Scientist: The target is a molybdopterin oxidoreductase from Archaea, perhaps only one domain of it. Target sequence: MKNEIICISCPLGCYLTVNHNQNKLKNVIGNRCSLGLNYAKKEILNPERTLTTTVKVSNGNLPLVSVKTSQPIPKNKIFSAMKLLAKIKIDAPVEIGEKIIQNIFDTNANVIATKNIIKMKK
The starting minibinder has 66 residues. Starting binder sequence: GDEEEEKEMQEFLFGEFVEMIEEAKEQYSKDEVMAFAEEFIAENAGFLSKKAQRRMRRKARRMLRS

Co-folded model of the target and the binder:
Amino acid sequence: MKNEIICISCPLGCYLTVNHNQNKLKNVIGNRCSLGLNYAKKEILNPERTLTTTVKVSNGNLPLVSVKTSQPIPKNKIFSAMKLLAKIKIDAPVEIGEKIIQNIFDTNANVIATKNIIKMKK
Amino acid sequence: GDEEEEKEMQEFLFGEFVEMIEEAKEQYSKDEVMAFAEEFIAENAGFLSKKAQRRMRRKARRMLRS
Repeated sequence: MKNEIICISCPLGCYLTVNHNQNKLKNVIGNRCSLGLNYAKKEILNPERTLTTTVKVSNGNLPLVSVKTSQPIPKNKIFSAMKLLAKIKIDAPVEIGEKIIQNIFDTNANVIATKNIIKMKK
Repeated sequence: GDEEEEKEMQEFLFGEFVEMIEEAKEQYSKDEVMAFAEEFIAENAGFLSKKAQRRMRRKARRMLRS
């Protein structure tokens, strides 16, 4: 398999061609330094992403709050995390930085609120 | 593949979006619910193609039409 990616590890922005077979790296073409090679290896073998999504809120001025993971988590856990978070409903008020879930799926990432939600009397 | 999972995630989010609107329309005004719809789309945008986002907006408008 062949993927073309742009290295973001340094200001050069090298265009990398990465040849791989599933989870095995065959070679990398286009890197100018070891940072490009390491970047390609990480992106192909163990991709990670920050999850940004919403969680349901009861009794708030909004029925949802924006959340994110405190650090990137494995890409293959993103959908599972999204499904888990969709089942959660938290009660207002919600404060920025509040931990919704600690150490989600043993990733060392927490899910934290990124917006304040105030309590409503309705 | 990755493409199939991305499609599955978009359909999952579409289902969650519809449920949110169904619940919200019972407690909030039409204008407020449309604002919540935009917030949902914006915060989940990393998982939604532009086409998926347009589909969600169209669905929300349909659900709120009286």
How does it sit?

Colleague: Two binder helices, joined by a loop, cover a mostly greasy patch. From helix 1, Met9, Phe12 and Leu13 meet the target helix carrying Phe79, Met82, Lys83 and Ala86. From helix 2, Phe47 reaches the target's Leu51, Ile78 and Met82, Asn44 hydrogen-bonds to Thr53 and Thr54, and Phe36 covers Leu62 and Pro63. Glu39 forms a salt bridge with the target's Lys115. Poses and verdicts alike are computed; nobody has measured this binding.

Scientist: Take the first mutant, Phe12Asp with Asn44Phe. What changes?

Colleague: In the parent, Phe12 lies against the target's Phe79, Met82, Lys83 and Ala86, while Asn44 hydrogen-bonds to Thr53 and Thr54. The pair is strongly disfavored by the calculation, and the model no longer places the binder reliably, so there are no new contacts to read. A likely reason is that Asp brings a charge into a largely nonpolar site. The parent stays.

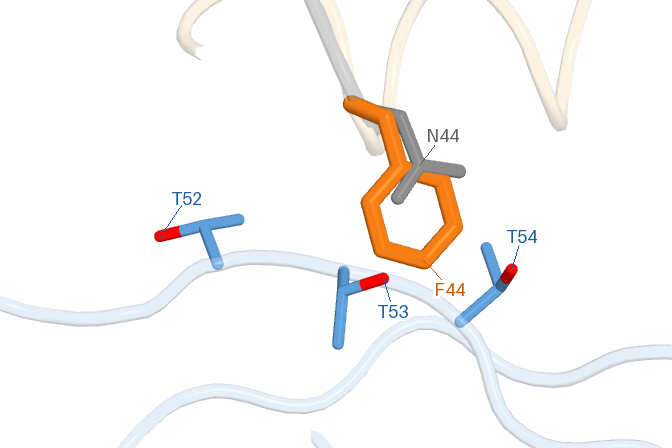
Close-up of Asn44Phe laid onto the earlier design's pose, near target Thr52, Thr53 and Thr54, with the old side chain gray, the new one orange and target residues blue. In every panel, a dashed line is a polar contact in that particular model; a bond that most other predictions lack is treated as absent in the text.

Scientist: Next, Asp2Glu, Phe12Arg, Asn44Lys and Phe47Tyr together?

Colleague: Asp2 only grazes the target's Lys75; the other three hold the contacts already described. This mutant is expected to reduce affinity greatly, and the binder shifts to a different pose. There, Arg12 has just a marginal contact with Ser66, Lys44 hydrogen-bonds to Thr54 and touches Ala86, and Tyr47 rests on Pro63. Replacing greasy Phe12 with a charged residue probably hurts, though four changes arrive together. The parent is unchanged.

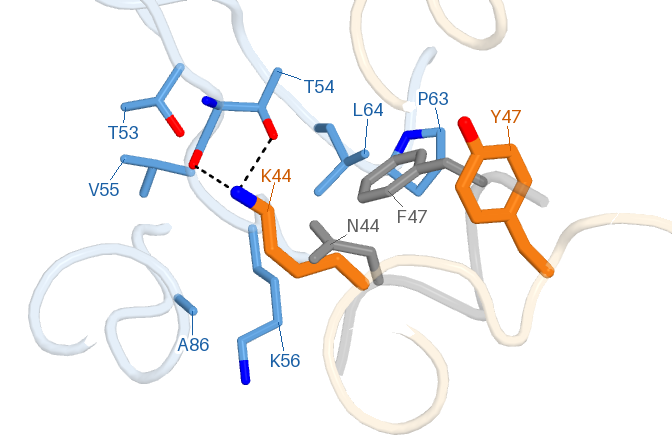
Close-up of Asn44Lys and Phe47Tyr, with the old binder laid onto the new pose, near target Thr53, Thr54, Pro63 and Ala86.

Scientist: What about Glu5Val, Glu8Ile, Phe36Ile and Glu39Met?

Colleague: Glu5 and Glu8 both touch the target's Phe79, Phe36 covers Leu62 and Pro63, and Glu39 contacts Leu64 as well as pairing with Lys115. The calculation disfavors the set, so the parent holds. Val5 loses its contact, Ile8 keeps Phe79, Ile36 keeps only Pro63, and Met39 keeps Leu64. Met carries no charge, so it cannot replace the salt bridge to Lys115, a plausible part of the loss.

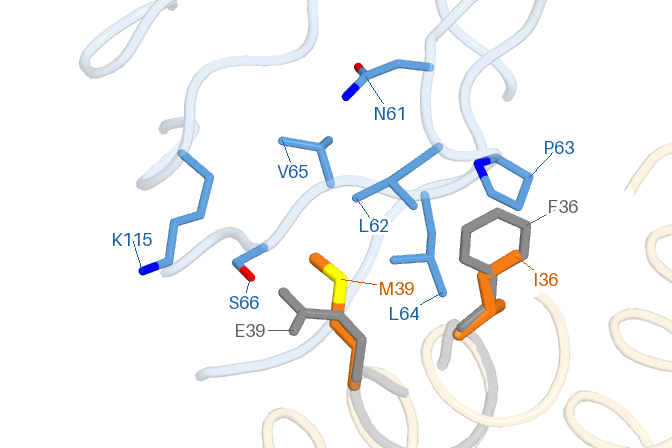
Close-up of Phe36Ile and Glu39Met near target Leu62, Pro63, Leu64 and Lys115.

Scientist: And Glu23Tyr with Phe47Ala?

Colleague: Glu23, on helix 1, lies at the edge of contact with the target's Lys89; Phe47 fills the space by Leu51, Ile78 and Met82. Affinity is expected to fall sharply, and the predicted placement becomes untrustworthy. Ala is much smaller than Phe and probably leaves that greasy site poorly filled. Again the parent stays.

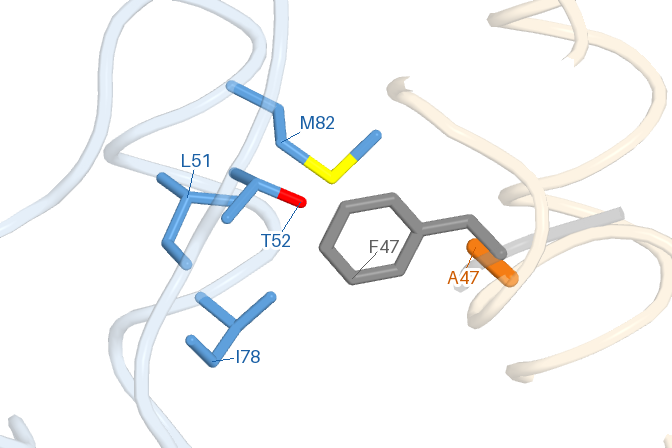
Close-up of Phe47Ala near target Leu51, Thr52, Ile78 and Met82.

Scientist: Now Glu16Gln and Met20Leu, both on helix 1.

Colleague: Glu16 sits against the target's Ala86, and Met20 against Leu64. This mutant is favored by the calculation and becomes the parent. Gln16 keeps Ala86, Leu20 now rests on Pro63, and Glu5 loses its firm contact with Phe79. Gln may suit nonpolar Ala86 better because it is uncharged, but the two substitutions cannot be separated.

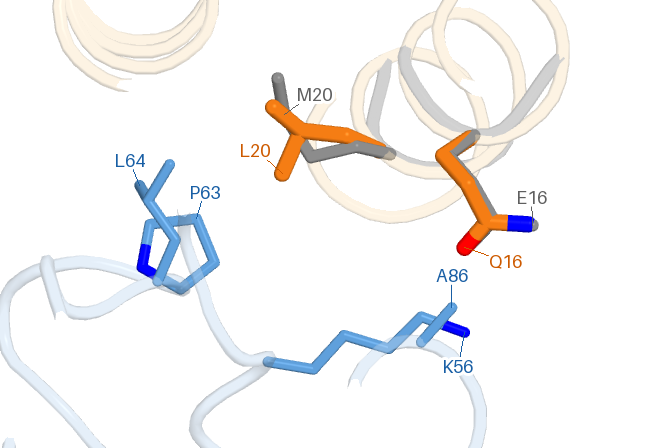
Close-up of Met20Leu and Glu16Gln near target Lys56, Pro63, Leu64 and Ala86.

Scientist: On that new parent, what do Glu5Val, Glu19Tyr, Glu23Trp and Phe40Leu do?

Colleague: Here Glu19 and Glu23 form salt bridges with the target's Lys56 and Lys89, Phe40 covers Leu64, and Glu5 has only a loose contact with Phe79. The combination is heavily disfavored, with no dependable pose left to inspect. Tyr and Trp lack the negative charge those lysines attract, which may explain part of it. The parent is kept.

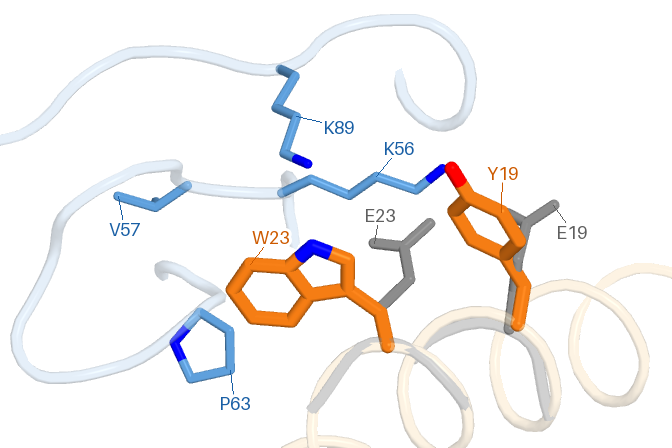
Close-up of Glu23Trp and Glu19Tyr laid onto the earlier design's pose, near target Lys56, Val57, Pro63 and Lys89.

Scientist: Then Tyr28Phe in the loop, with Glu43Ala on helix 2?

Colleague: Tyr28's side chain hydrogen-bonds to the backbone of the target's Gly60 and touches Pro63 and Met120. Glu43 lies along Thr54 and Ser66. The double mutant is expected to enhance affinity, so it is the new parent. Phe28 gives up the hydrogen bond but keeps Pro63 and Met120; Ala43 now meets Thr53. Glu43 had no positive partner among its contacts, so losing its charge may cost little.

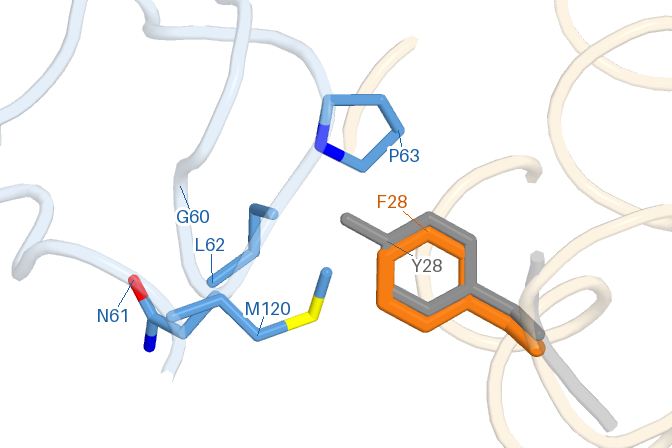
Close-up of Tyr28Phe near target Gly60, Asn61, Leu62, Pro63 and Met120.

Scientist: Does Glu6Ala with Lys59Glu matter?

Colleague: Neither Glu6 on helix 1 nor Lys59 on helix 3 has a steady target contact. The calculation is indifferent, and the parent stays. The new residues touch nothing either, which fits the flat result, although Met9 gains Met82 and Phe28 loses Met120.

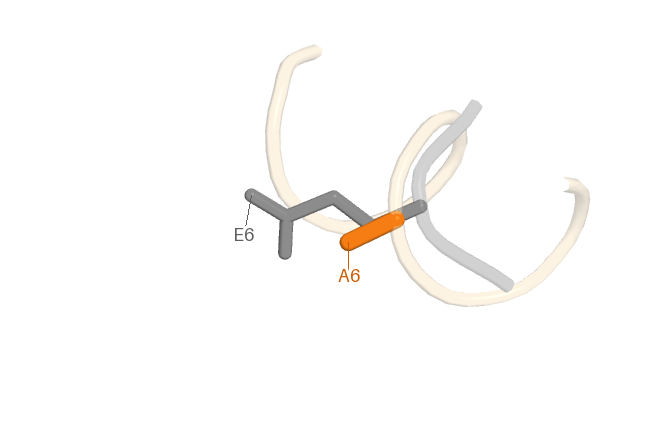
Close-up of Glu6Ala, with no target residue close enough to be drawn.

Scientist: How about Gln16Met and Asn44His?

Colleague: Gln16 rests on the target's Ala86, and Asn44 both touches and hydrogen-bonds to Thr53. The pair is disfavored, leaving the parent in place. Yet Met16 keeps Ala86, and His44 keeps the hydrogen bond while adding contact with Thr54. The contacts do not explain this one.

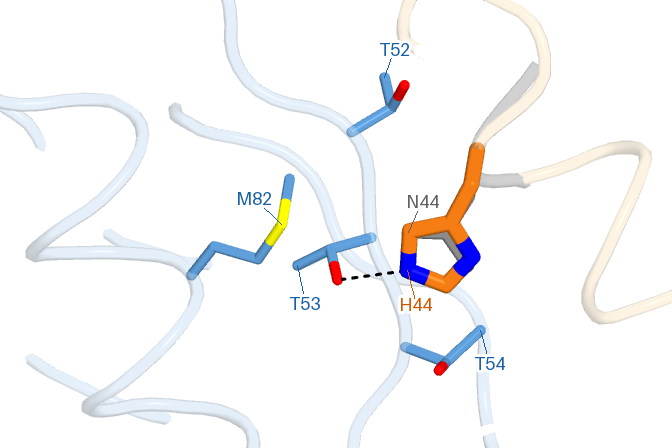
Close-up of Asn44His near target Thr52, Thr53, Thr54 and Met82.

Scientist: Glu5Pro, Leu20His, Phe28Tyr and Phe36His?

Colleague: Glu5 touches the target's Phe79, Leu20 rests on Pro63, Phe28 on Pro63 and Met120, and Phe36 on Leu62, Pro63 and Leu64. Affinity is expected to drop, and the parent survives. Pro5 loses Phe79, His20 moves to Lys56, and His36 loses Leu62. Tyr28 regains its hydrogen bond to Gly60's backbone and adds Asn61 and Leu62, but that does not rescue the set. The two His residues are more polar than the Leu and Phe they replace, a poor match for this greasy stretch.

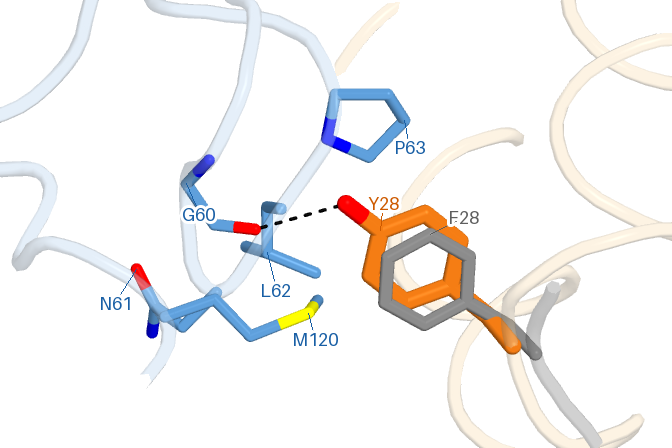
Close-up of Phe28Tyr near target Gly60, Asn61, Leu62, Pro63 and Met120.

Scientist: Consider Leu20Phe, Phe36Ala, Ala43Arg and Phe47Leu.

Colleague: Leu20 and Phe36 cover the target's Pro63 region, Ala43 touches Thr53, and Phe47 meets Leu51, Ile78 and Met82. The calculation comes down hard against this mutant; the parent remains. Phe20 adds Leu64, and Arg43 gains contacts with Thr54 and Ser66 plus a hydrogen bond from its backbone to Thr52. But Ala36 keeps only Pro63, Leu47 only Met82, and the salt bridges from Glu19 to Lys56 and Glu39 to Lys115 disappear. The smaller side chains at 36 and 47 probably fill their sites less well.

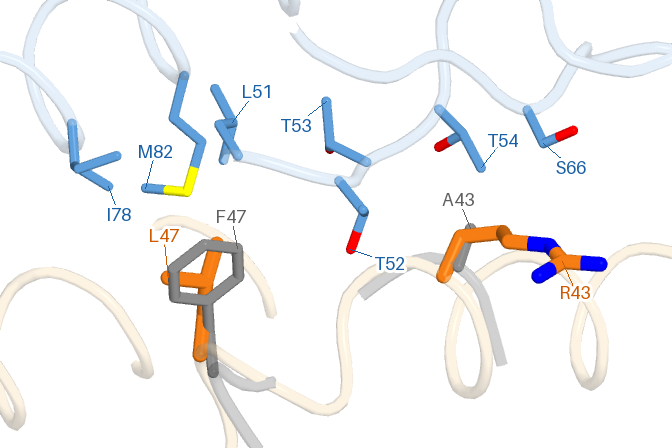
Close-up of Ala43Arg and Phe47Leu near target Leu51, Thr53, Ser66, Ile78 and Met82.

Scientist: Is Phe12Tyr with Glu39Phe any different?

Colleague: Phe12 still covers the target's Phe79, Met82, Lys83 and Ala86, and Glu39 still pairs with Lys115. Together the substitutions are expected to cut affinity severely, so the parent stands. Tyr12 loses Met82 but keeps the rest. Phe39 touches Leu64, Val65, Ser66 and Lys115, yet has no charge to offer that lysine, which may outweigh the extra contact.

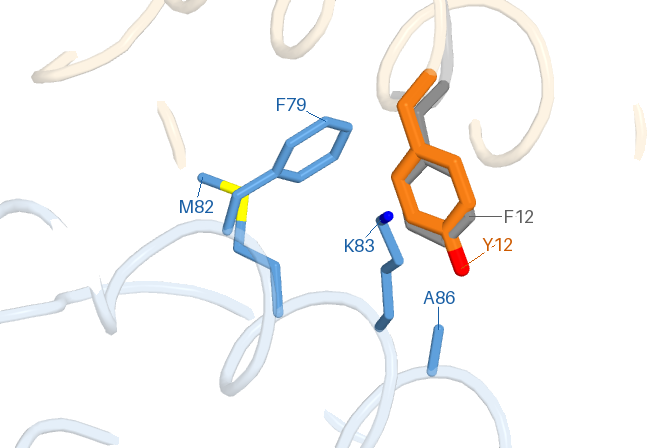
Close-up of Phe12Tyr near target Phe79, Met82, Lys83 and Ala86.

Scientist: Lys7Arg, Glu8Ala, Ala24Ser and Glu26Lys, all on helix 1?

Colleague: Only Glu8 has a firm contact, with the target's Phe79; Ala24 grazes Pro63, and Lys7 and Glu26 touch nothing steadily. The mutant is favored and replaces the parent. Ala8 keeps Phe79, Ser24 still grazes Pro63, and Arg7 and Lys26 remain free. Met9 gains Met82, while Phe47 loses Leu51. An uncharged residue may suit Phe79 better than Glu8 did, but the gain belongs to the group.

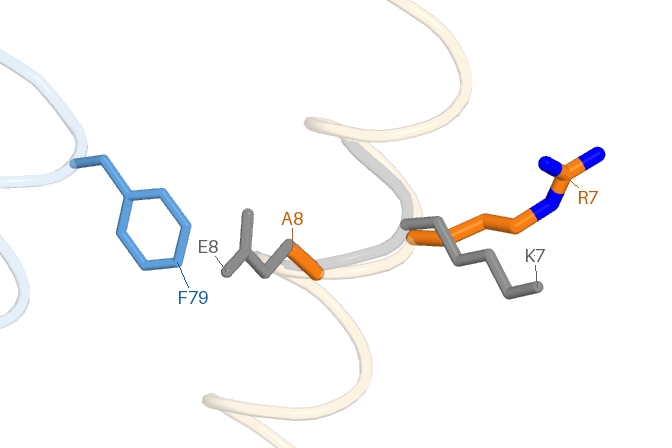
Close-up of Glu8Ala and Lys7Arg near target Phe79.

Scientist: Glu19Gly, and Asn44His again, on this parent?

Colleague: Glu19 now has only a faint contact with the target's Lys56; Asn44 holds Thr53 as before. The calculation disfavors the pair, and the parent stays. Gly19 touches nothing, and Gln16 loses Ala86. His44 keeps its hydrogen bond and adds Thr54, Ala43's backbone hydrogen-bonds to Thr52, and Phe47 regains Leu51. Losing a negative charge near Lys56 may contribute.

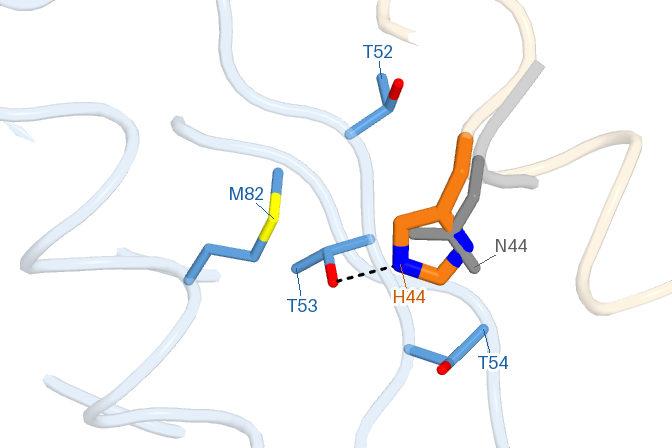
Close-up of Asn44His near target Thr52, Thr53, Thr54 and Met82.

Scientist: What of Ala43Asn with Asn44Thr?

Colleague: Ala43 touches the target's Thr53, and Asn44 touches and hydrogen-bonds to it. This mutant is expected to weaken binding greatly, so the parent is retained. Asn43 gains backbone hydrogen bonds to Thr52 and Thr53 and reaches Thr54 and Ser66. Thr44 keeps contact with Thr53 but loses the hydrogen bond, and Phe40 loses Leu64. Those losses may outweigh the gains, though the contacts alone do not settle it.

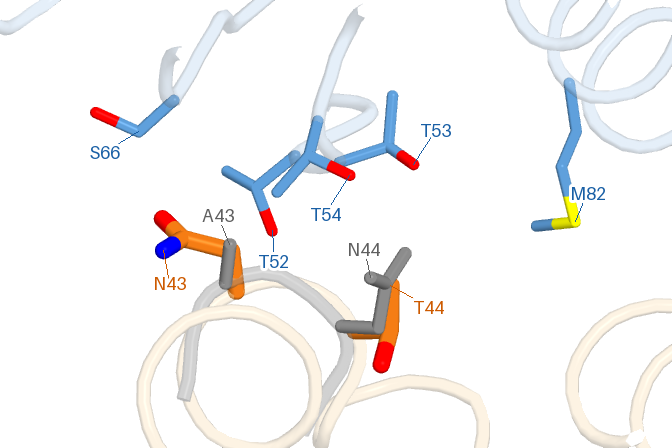
Close-up of Ala43Asn and Asn44Thr near target Thr52, Thr53, Thr54, Ser66 and Met82.

Scientist: And Leu20Glu with Phe28Glu?

Colleague: Leu20 rests on the target's Pro63, and Phe28 on Met120. The double mutant is very strongly disfavored, and the model finds no placement it can trust. Two negative charges replace greasy side chains beside nonpolar residues, a likely mismatch. The parent is unchanged.

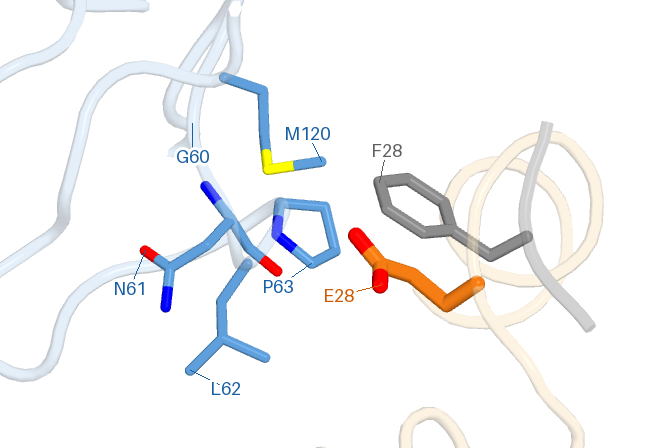
Close-up of Phe28Glu near target Gly60, Asn61, Leu62, Pro63 and Met120.

Scientist: So which design ends up best?

Colleague: The one carrying Lys7Arg, Glu8Ala, Glu16Gln, Met20Leu, Ala24Ser, Glu26Lys, Tyr28Phe and Glu43Ala. The calculation favors it by a large margin over the start, with a confident predicted interface. Final binder sequence: GDEEEERAMQEFLFGQFVELIEESKKQFSKDEVMAFAEEFIAANAGFLSKKAQRRMRRKARRMLRS

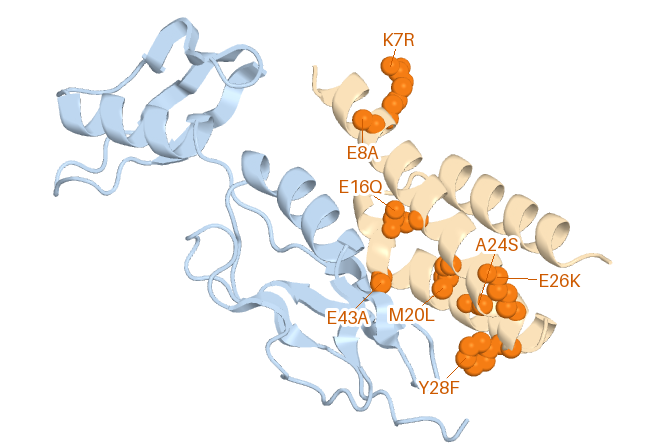
The whole final complex, with the target pale blue, the binder pale orange and the side chains that differ from the start shown as orange spheres.

Scientist: What does this target want from a binder?

Colleague: The predictions favor large greasy side chains at the core. Phe12 covers the target's Phe79, Met82, Lys83 and Ala86, and Phe47 covers Ile78 and Met82; every replacement tried at either position, even Tyr, sits in a strongly disfavored mutant. Phe36 belongs over Leu62, Pro63 and Leu64, where Ile, His and Ala all appear in losing sets. Leu20 on Pro63 and Phe28 near Met120 also look suitable, and Glu at both is a poor bet.

Polar groups matter where they have partners. Keep Glu39 for Lys115, and Asn44 for Thr53, since Phe, Lys, His and Thr at 44 all come with losses. At 43, small Ala is favored over Glu, while Arg and Asn fare badly in company. Uncharged Ala8 and Gln16 accompany gains beside Phe79 and Ala86, but Ile8 and Met16 do not, so lack of charge is not enough.

One caution: every mutant combines substitutions, so these are patterns, not isolated effects.